The target was the bacterial growth inhibitor PemK.

Target sequence: MAINHRPKVGELLECDFGRWSDPETVNGHIPPEMIKRRLVVVLNGDIDGHSVLVAPISSTKAYGRLATFHEYLSPDLIAETSFYEKRDRWVKAEHIRCVSKKRLHYVFDNGKKLSQYLPNDVVTAIQKRVLIAVSGKRILDSLNNEQ

Starting minibinder sequence: MLVEFEGQVFDIDKSAKEVTLNGKDYKVNFANDDGLEYLLLREIDEDEDEDPDAFIEHIAYAYKQ

Predicted complex (target, then binder):
Amino acid sequence: MAINHRPKVGELLECDFGRWSDPETVNGHIPPEMIKRRLVVVLNGDIDGHSVLVAPISSTKAYGRLATFHEYLSPDLIAETSFYEKRDRWVKAEHIRCVSKKRLHYVFDNGKKLSQYLPNDVVTAIQKRVLIAVSGKRILDSLNNEQ
Amino acid sequence: MLVEFEGQVFDIDKSAKEVTLNGKDYKVNFANDDGLEYLLLREIDEDEDEDPDAFIEHIAYAYKQ
């Protein structure tokens, strides 16, 4: 159920962010925090053996300022399963979160655990979105100008 | 396969993609985690404002006699 290995950067897993139970009170999660079980990409699995930095993957397109934090994933990057149709998706870097490894689960297809990873160039693009999301665009612009 | 769910036993095909249990529809996925077999049941939510990739998931463990 929960993963039993150290997840690697770029690995695709599911994260159980939990359920929001009351919009008027703090009970673990408050809108617009991520809830429910979702696909995530691992951004750092080598912290302390228990903590993992992840960014959620959504099939809901945002517009305007929010879209600047998101990295598009083409439909062919994530395996089709009975749970996951071929569709457009986005990594939502402003929702980067440090989670317990116990929240992370394998993706299954026909009884088998899937081992899925995003390509390195896609991971690099996601990391750039994280810099934008933490107000580090000036750092990103400096690095691009040196190329 | 026989599974326990919500205090009841159901016989659900491992290859099934959807099932209706107690009047509620679920997407089904079979899981074999190092020999431990179970079904993953995901609630089907028809609310058009929800992300189709965000799930409420239940686990239906194999029924033991």

All structures and all gains, losses and neutral effects described here were computed rather than measured.

## Step 1

The binder received Ala31→Pro and Tyr38→Ile. Ala31 had rested against target Phe108, while Tyr38 only grazed target Met1 and Phe108. Versus the starting design, the initial reference, the variant was predicted to be the weaker binder. Pro31 made marginal contact, Ile38 made no steady contact, and binder Asn32 lost its backbone hydrogen bond to target Gly111. Proline may have distorted the strand, although its effect was not isolated.

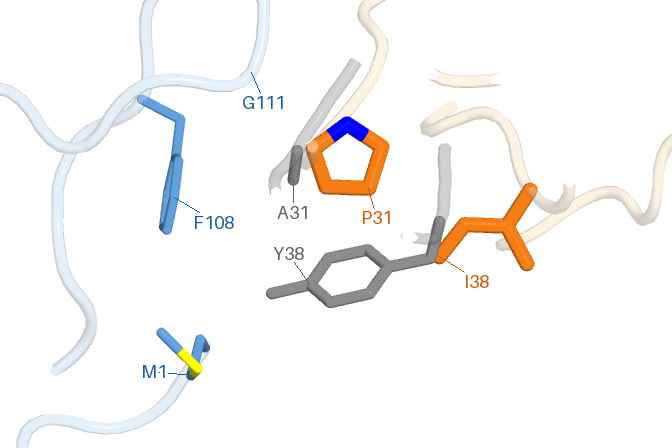
Ala31→Pro and Tyr38→Ile near target Met1, Phe108 and Gly111, with old side chains gray, new ones orange and target residues blue. In every panel, a dashed line is a polar contact in that particular model; some don't hold up in repeat predictions, and the text doesn't count them.

## Step 2

Ala31→Val alone enlarged the side chain facing target Phe108. The replacement was computed to be unfavorable. Valine still met Phe108, but binder Phe30 lost its packing against target Gly111, suggesting little room for a branched residue.

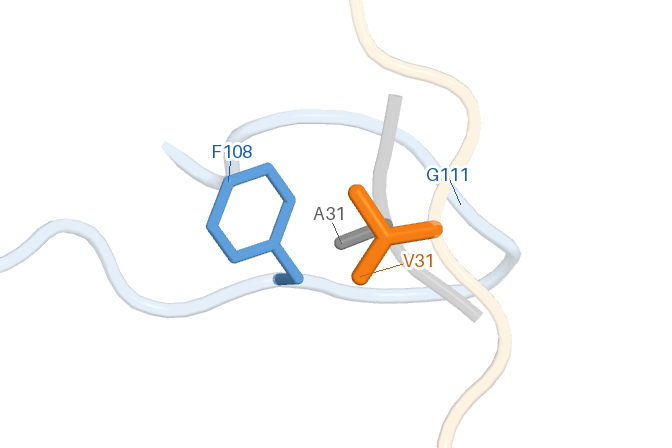
Ala31→Val with target Phe108 and Gly111.

## Step 3

Asp53→Glu lengthened a loop residue that formed salt bridges with target Arg87 and Arg89. Modelled binding moved neither up nor down appreciably, and the reference was retained. Glutamate kept only the Arg89 bridge but lay against target Ser59 and Tyr84, possibly an even exchange.

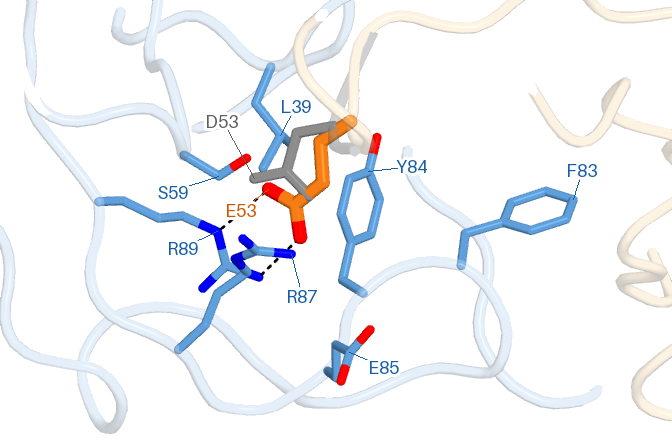
Asp53→Glu with target Ser59, Tyr84, Arg87 and Arg89.

## Step 4

Asp51→Phe and Asp53→Phe were combined. Asp51 had formed a salt bridge with target Arg38 and hydrogen bonds with target Ser58 and Ser59; Asp53 had paired with target Arg87 and Arg89. Predicted affinity went down. The variant could not be placed reliably, so its contacts were unknown, but losing two carboxylates beside three arginines was a plausible cause.

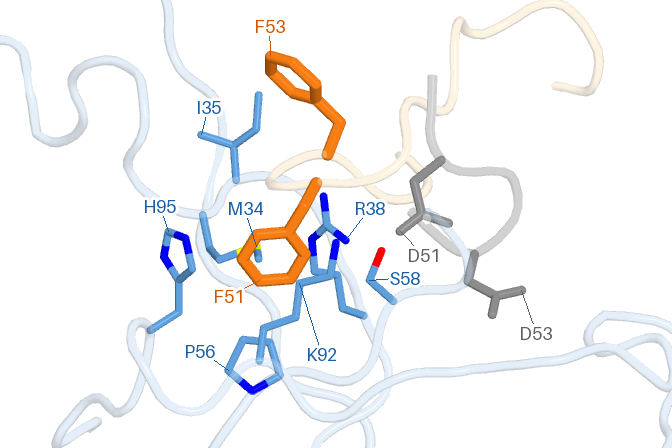
Asp51→Phe and Asp53→Phe laid onto the earlier design's pose, near target Arg38, Ser58 and Lys92.

## Step 5

Lys27→Glu and Leu40→Ile altered two strand residues that touched target Phe83. Their predicted effect was about neutral, and neither was kept. Both new residues still touched Phe83, and Ile40 also reached target Phe108. Packing may have mattered more than charge at position 27.

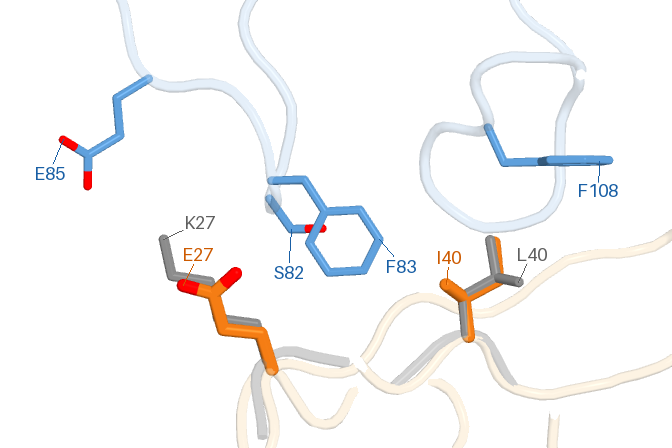
Lys27→Glu and Leu40→Ile with target Phe83, Glu85 and Phe108.

## Step 6

Asp51→Thr replaced the carboxylate held by target Arg38, Ser58 and Ser59. This made modelled binding weaker. Threonine merely leaned on target Thr60, which probably could not offset the lost salt bridge and hydrogen bonds.

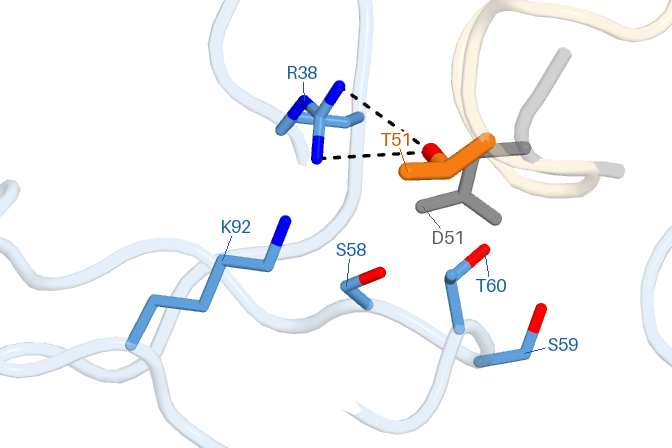
Asp51→Thr with target Arg38, Ser58, Ser59 and Thr60.

## Step 7

Leu40→Gln introduced an amide where leucine had contacted target Phe83. The variant was predicted to be the stronger binder and became the reference. Glutamine preserved that contact, while binder Asn29 gained a hydrogen bond to target Ser82 and binder Leu36 met target Met1. A polar tip may have suited the nearby target Glu14 and Arg37, although Gln40's own contacts did not explain the gain.

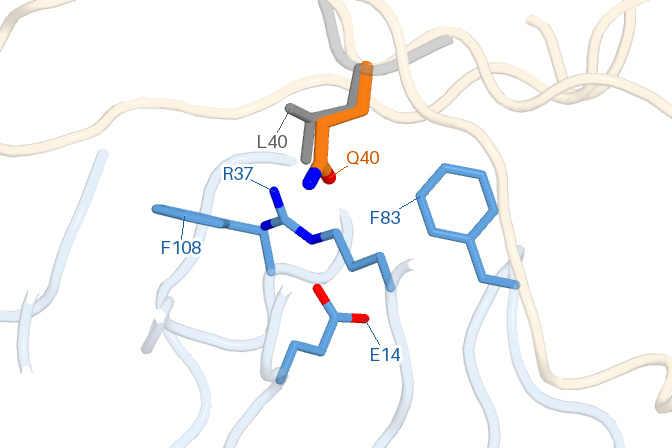
Leu40→Gln with target Glu14, Arg37, Phe83 and Phe108.

## Step 8

Asn29→Asp accompanied Asp33→Gln. Asn29 had touched target Phe83 and hydrogen-bonded to target Ser82 and the Phe108 backbone; Asp33 had contacted target Met1 and Phe108 and formed a salt bridge with target Lys113. The pair was computed to be favorable and was carried forward.

Asp29 bonded to the backbone of target Asn110, despite the like charge of target Asp109 nearby. Gln33 gave up the salt bridge but reached target Tyr106 and the Ala2 backbone, and binder Asp34 bonded to target Asn4. These new hydrogen bonds may have outweighed several lost polar contacts, but neither replacement could be credited alone.

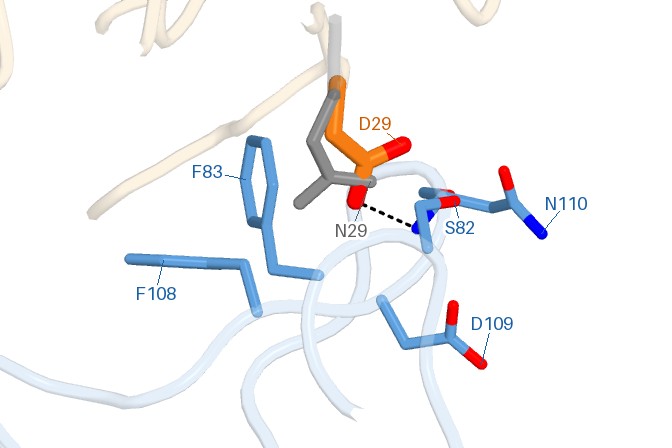
Asn29→Asp with target Ser82, Phe83, Asp109 and Asn110.

## Step 9

Lys27→Gly removed a side chain lying against target Phe83. Relative to the reference, modelled binding moved sharply downward. Glycine made no steady contact, and binder Asp29 lost its packing against target Ser82 and Phe83. Since glutamate had been tolerated in step 5, the likely cause was lost packing or a more flexible strand, rather than lost positive charge.

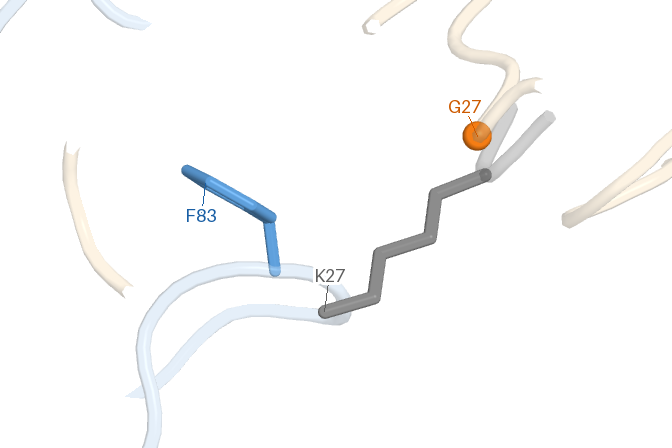
Lys27→Gly with target Phe83.

## Step 10

Phe55→Leu changed a residue whose ring met target Phe83 and Tyr84 and whose backbone paired with that of target Arg37. Predicted affinity fell steeply. Leucine kept the backbone bond and the Tyr84 contact but missed Phe83, suggesting that this position needed to span both rings.

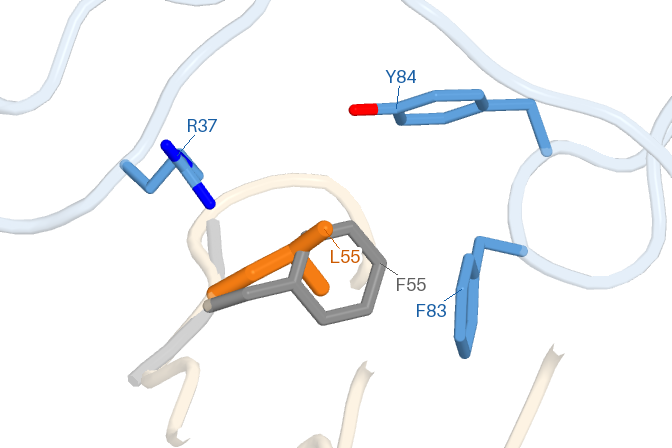
Phe55→Leu with target Arg37, Phe83 and Tyr84.

## Step 11

Phe55→Tyr, at the same aromatic site, was paired with Glu57→Trp, which replaced a salt-bridge partner of target Arg37. The predicted effect was strongly detrimental. Tyr55 hydrogen-bonded to target Glu14 and Arg37, and Trp57 to target Asp16. These bonds apparently did not repay the loss of the salt bridge and of position 55's contact with target Phe83.

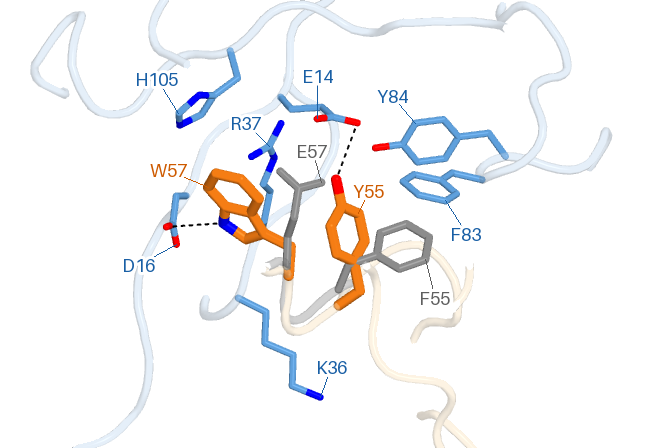
Phe55→Tyr and Glu57→Trp with target Glu14, Asp16, Arg37, Phe83 and Tyr84.

## Step 12

Ala31→Glu and Leu36→Ala changed residues touching target Phe108 and Met1, respectively. Together they made modelled binding much weaker. Glu31 still met Phe108, but Ala36 had no stable partner, and binder Gln33 lost contact with target Ala2, Tyr106 and Phe108. Either a charge beside the ring or the shortened side chain could have unsettled this patch.

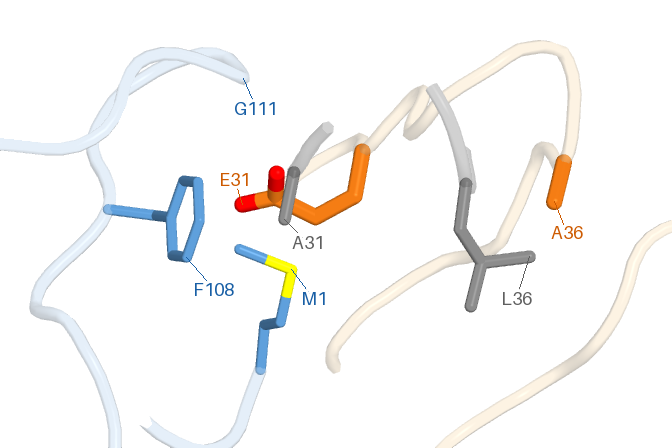
Ala31→Glu and Leu36→Ala with target Met1, Phe108 and Gly111.

## Step 13

Gln40→Met came with Glu50→Lys. Gln40 had touched target Phe83, and Glu50 had a backbone hydrogen bond with target Thr60. The variant was expected to bind more weakly than the reference. Met40 contacted target Phe83 and Phe108, whereas Lys50 only brushed Thr60. As in step 5, added nonpolar contact at position 40 brought no evident benefit, and lysine may have been ill suited to the basic target surface.

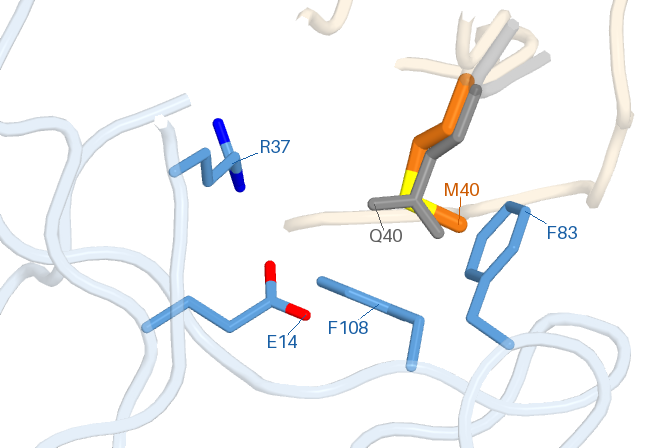
Gln40→Met with target Glu14, Arg37, Phe83 and Phe108.

## Step 14

Pro52→Val and Phe55→Met replaced a proline lying against target Ser59 and Arg87 and the ring spanning target Phe83 and Tyr84. The combination was computed to be unfavorable. Met55 reached both rings and Val52 still touched Arg87, but binder Asp53 lost its salt bridge to that arginine. A looser loop or the loss of aromatic packing may have been responsible.

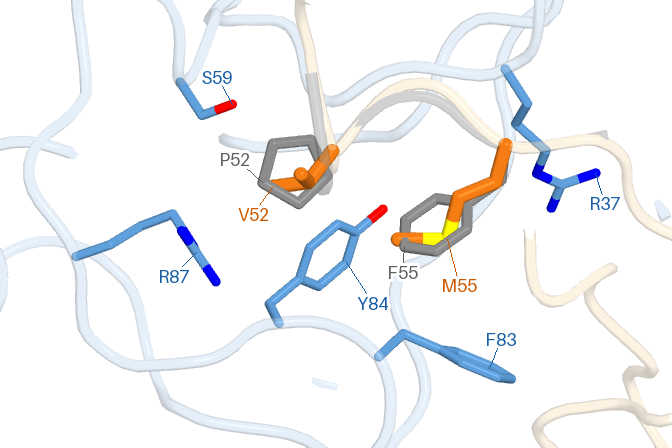
Pro52→Val and Phe55→Met with target Ser59, Phe83, Tyr84 and Arg87.

## Step 15

Lys17→Val was combined with Asn32→Trp. Lys17 had hydrogen-bonded to target Ser82 and Asn110, while Asn32 only skimmed target Phe108 and Gly111. Modelled binding moved downward. Valine lost both bonds and tryptophan added no substantial contact, making the lysine's removal the likelier cause.

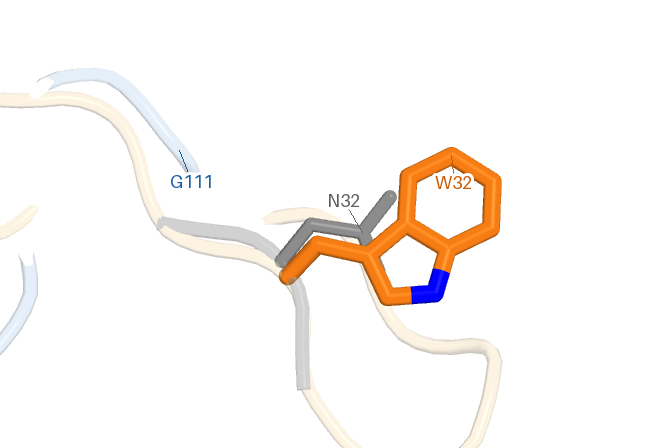
Asn32→Trp with target Gly111.

## Step 16

Tyr38→Phe and Asp45→Thr were introduced together. Tyr38 had made glancing contact with target Met1 and Phe108, and Asp45 had formed a salt bridge with target Lys36. Predicted affinity went up, and the variant became the reference. Phe38 settled against Phe108, binder Asn32 regained its backbone bond to target Gly111, and Thr45 made no lasting contact. Removing the hydroxyl plausibly let the rings fit together better, although it was not tested alone.

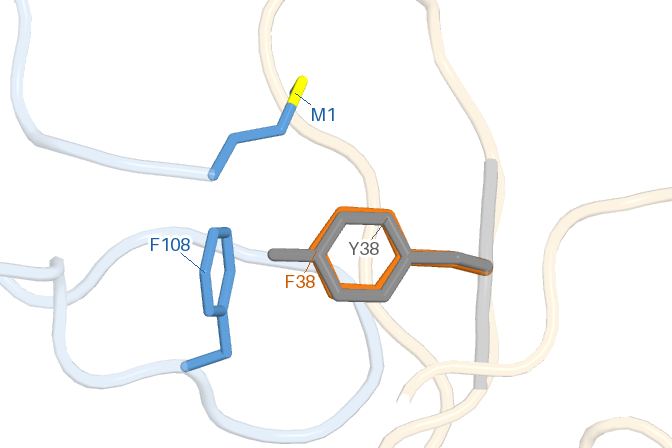
Tyr38→Phe with target Met1 and Phe108.

## Step 17

Asp51→Ser and Tyr61→His changed the partner of target Arg38, Ser58 and Ser59 and a residue that scarcely reached target Met1. The computed effect was detrimental. Ser51 kept only a hydrogen bond to Ser59, and His61 had no steady contact. As in step 6, the missing carboxylate was the probable cause.

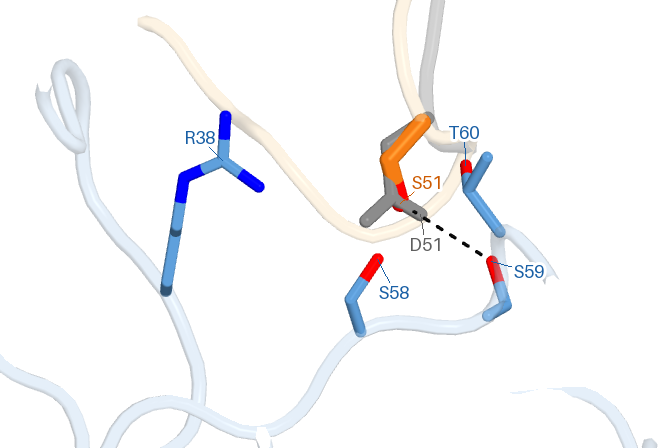
Asp51→Ser with target Arg38, Ser58 and Ser59.

## Step 18

Pro52→Gln altered the loop residue resting on target Arg87. It made little difference to predicted binding and was not kept. Gln52 retained that contact and added a backbone hydrogen bond with target Ser59, while two polar contacts disappeared elsewhere. Proline therefore seemed dispensable here.

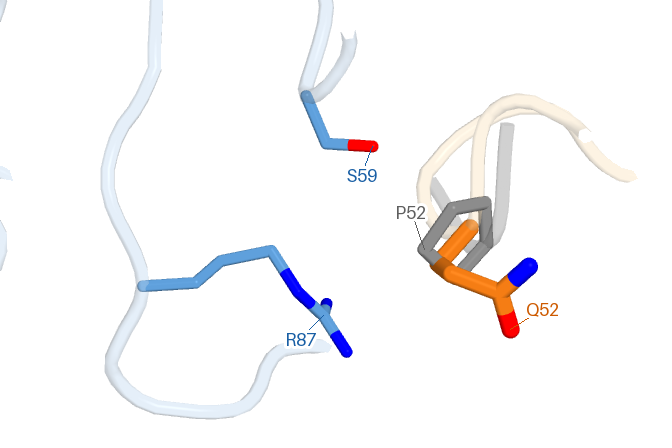
Pro52→Gln with target Ser59 and Arg87.

## Step 19

Phe38→Tyr was combined with Arg42→Tyr. Phe38 had lain against target Phe108; Arg42 had touched target Phe83 and formed a salt bridge with target Glu14. Versus the reference, the variant was predicted to be a far weaker binder. Tyr38 made no steady contact, Tyr42 kept only the Phe83 contact, and binder Lys17 lost both hydrogen bonds. Both replacements may have contributed.

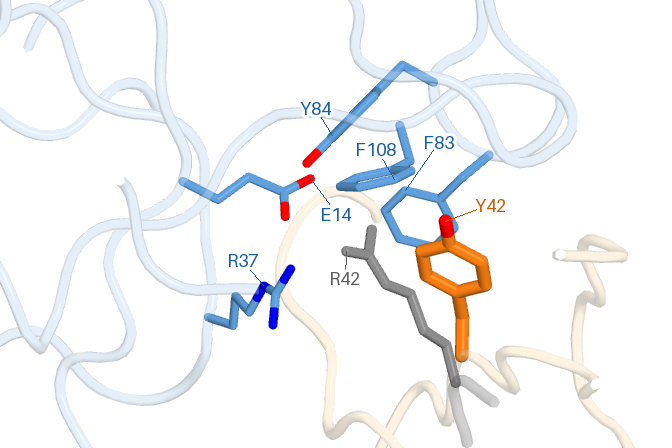
Arg42→Tyr with target Glu14, Arg37 and Phe83.

## Final design and target preferences

The best design came from step 16 and carried Asn29→Asp, Asp33→Gln, Tyr38→Phe, Leu40→Gln and Asp45→Thr. It was predicted to bind far better than the starting design, with a confidently modelled interface.

Final sequence: MLVEFEGQVFDIDKSAKEVTLNGKDYKVDFANQDGLEFLQLREITEDEDEDPDAFIEHIAYAYKQ

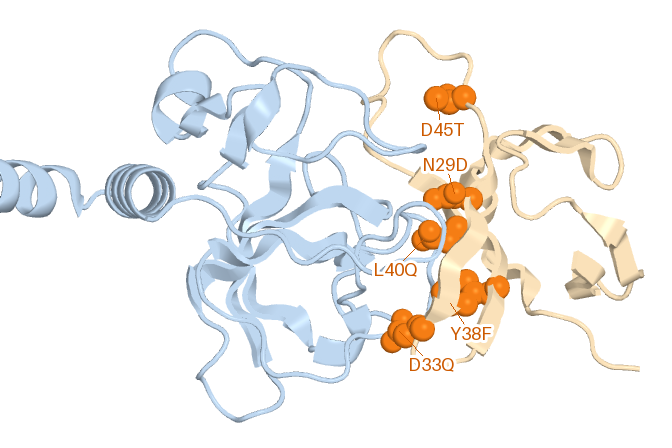
The final complex, with the target pale blue, the binder pale orange and side chains that differ from the start as orange spheres.

The predictions favored close packing around two target phenylalanines. Target Phe83 was best served by binder Phe55, which also reached target Tyr84, together with a long side chain at position 27 and glutamine at 40. Target Phe108 was best served by a small alanine at binder position 31 and, on evidence from paired replacements, phenylalanine at 38, with binder Leu36 covering target Met1.

Around these sites, the predictions favored complementary polar groups: aspartate at binder position 51 for target Arg38, Ser58 and Ser59, and either acidic residue at 53 for target Arg89. Paired replacements also supported binder Lys17, Asp29 and Gln33 for hydrogen bonds, and binder Arg42 and Glu57 for salt bridges. The predictions argued against glycine at 27, larger residues at 31, neutral residues at 51, and any side chain at 55 that lost contact with target Phe83.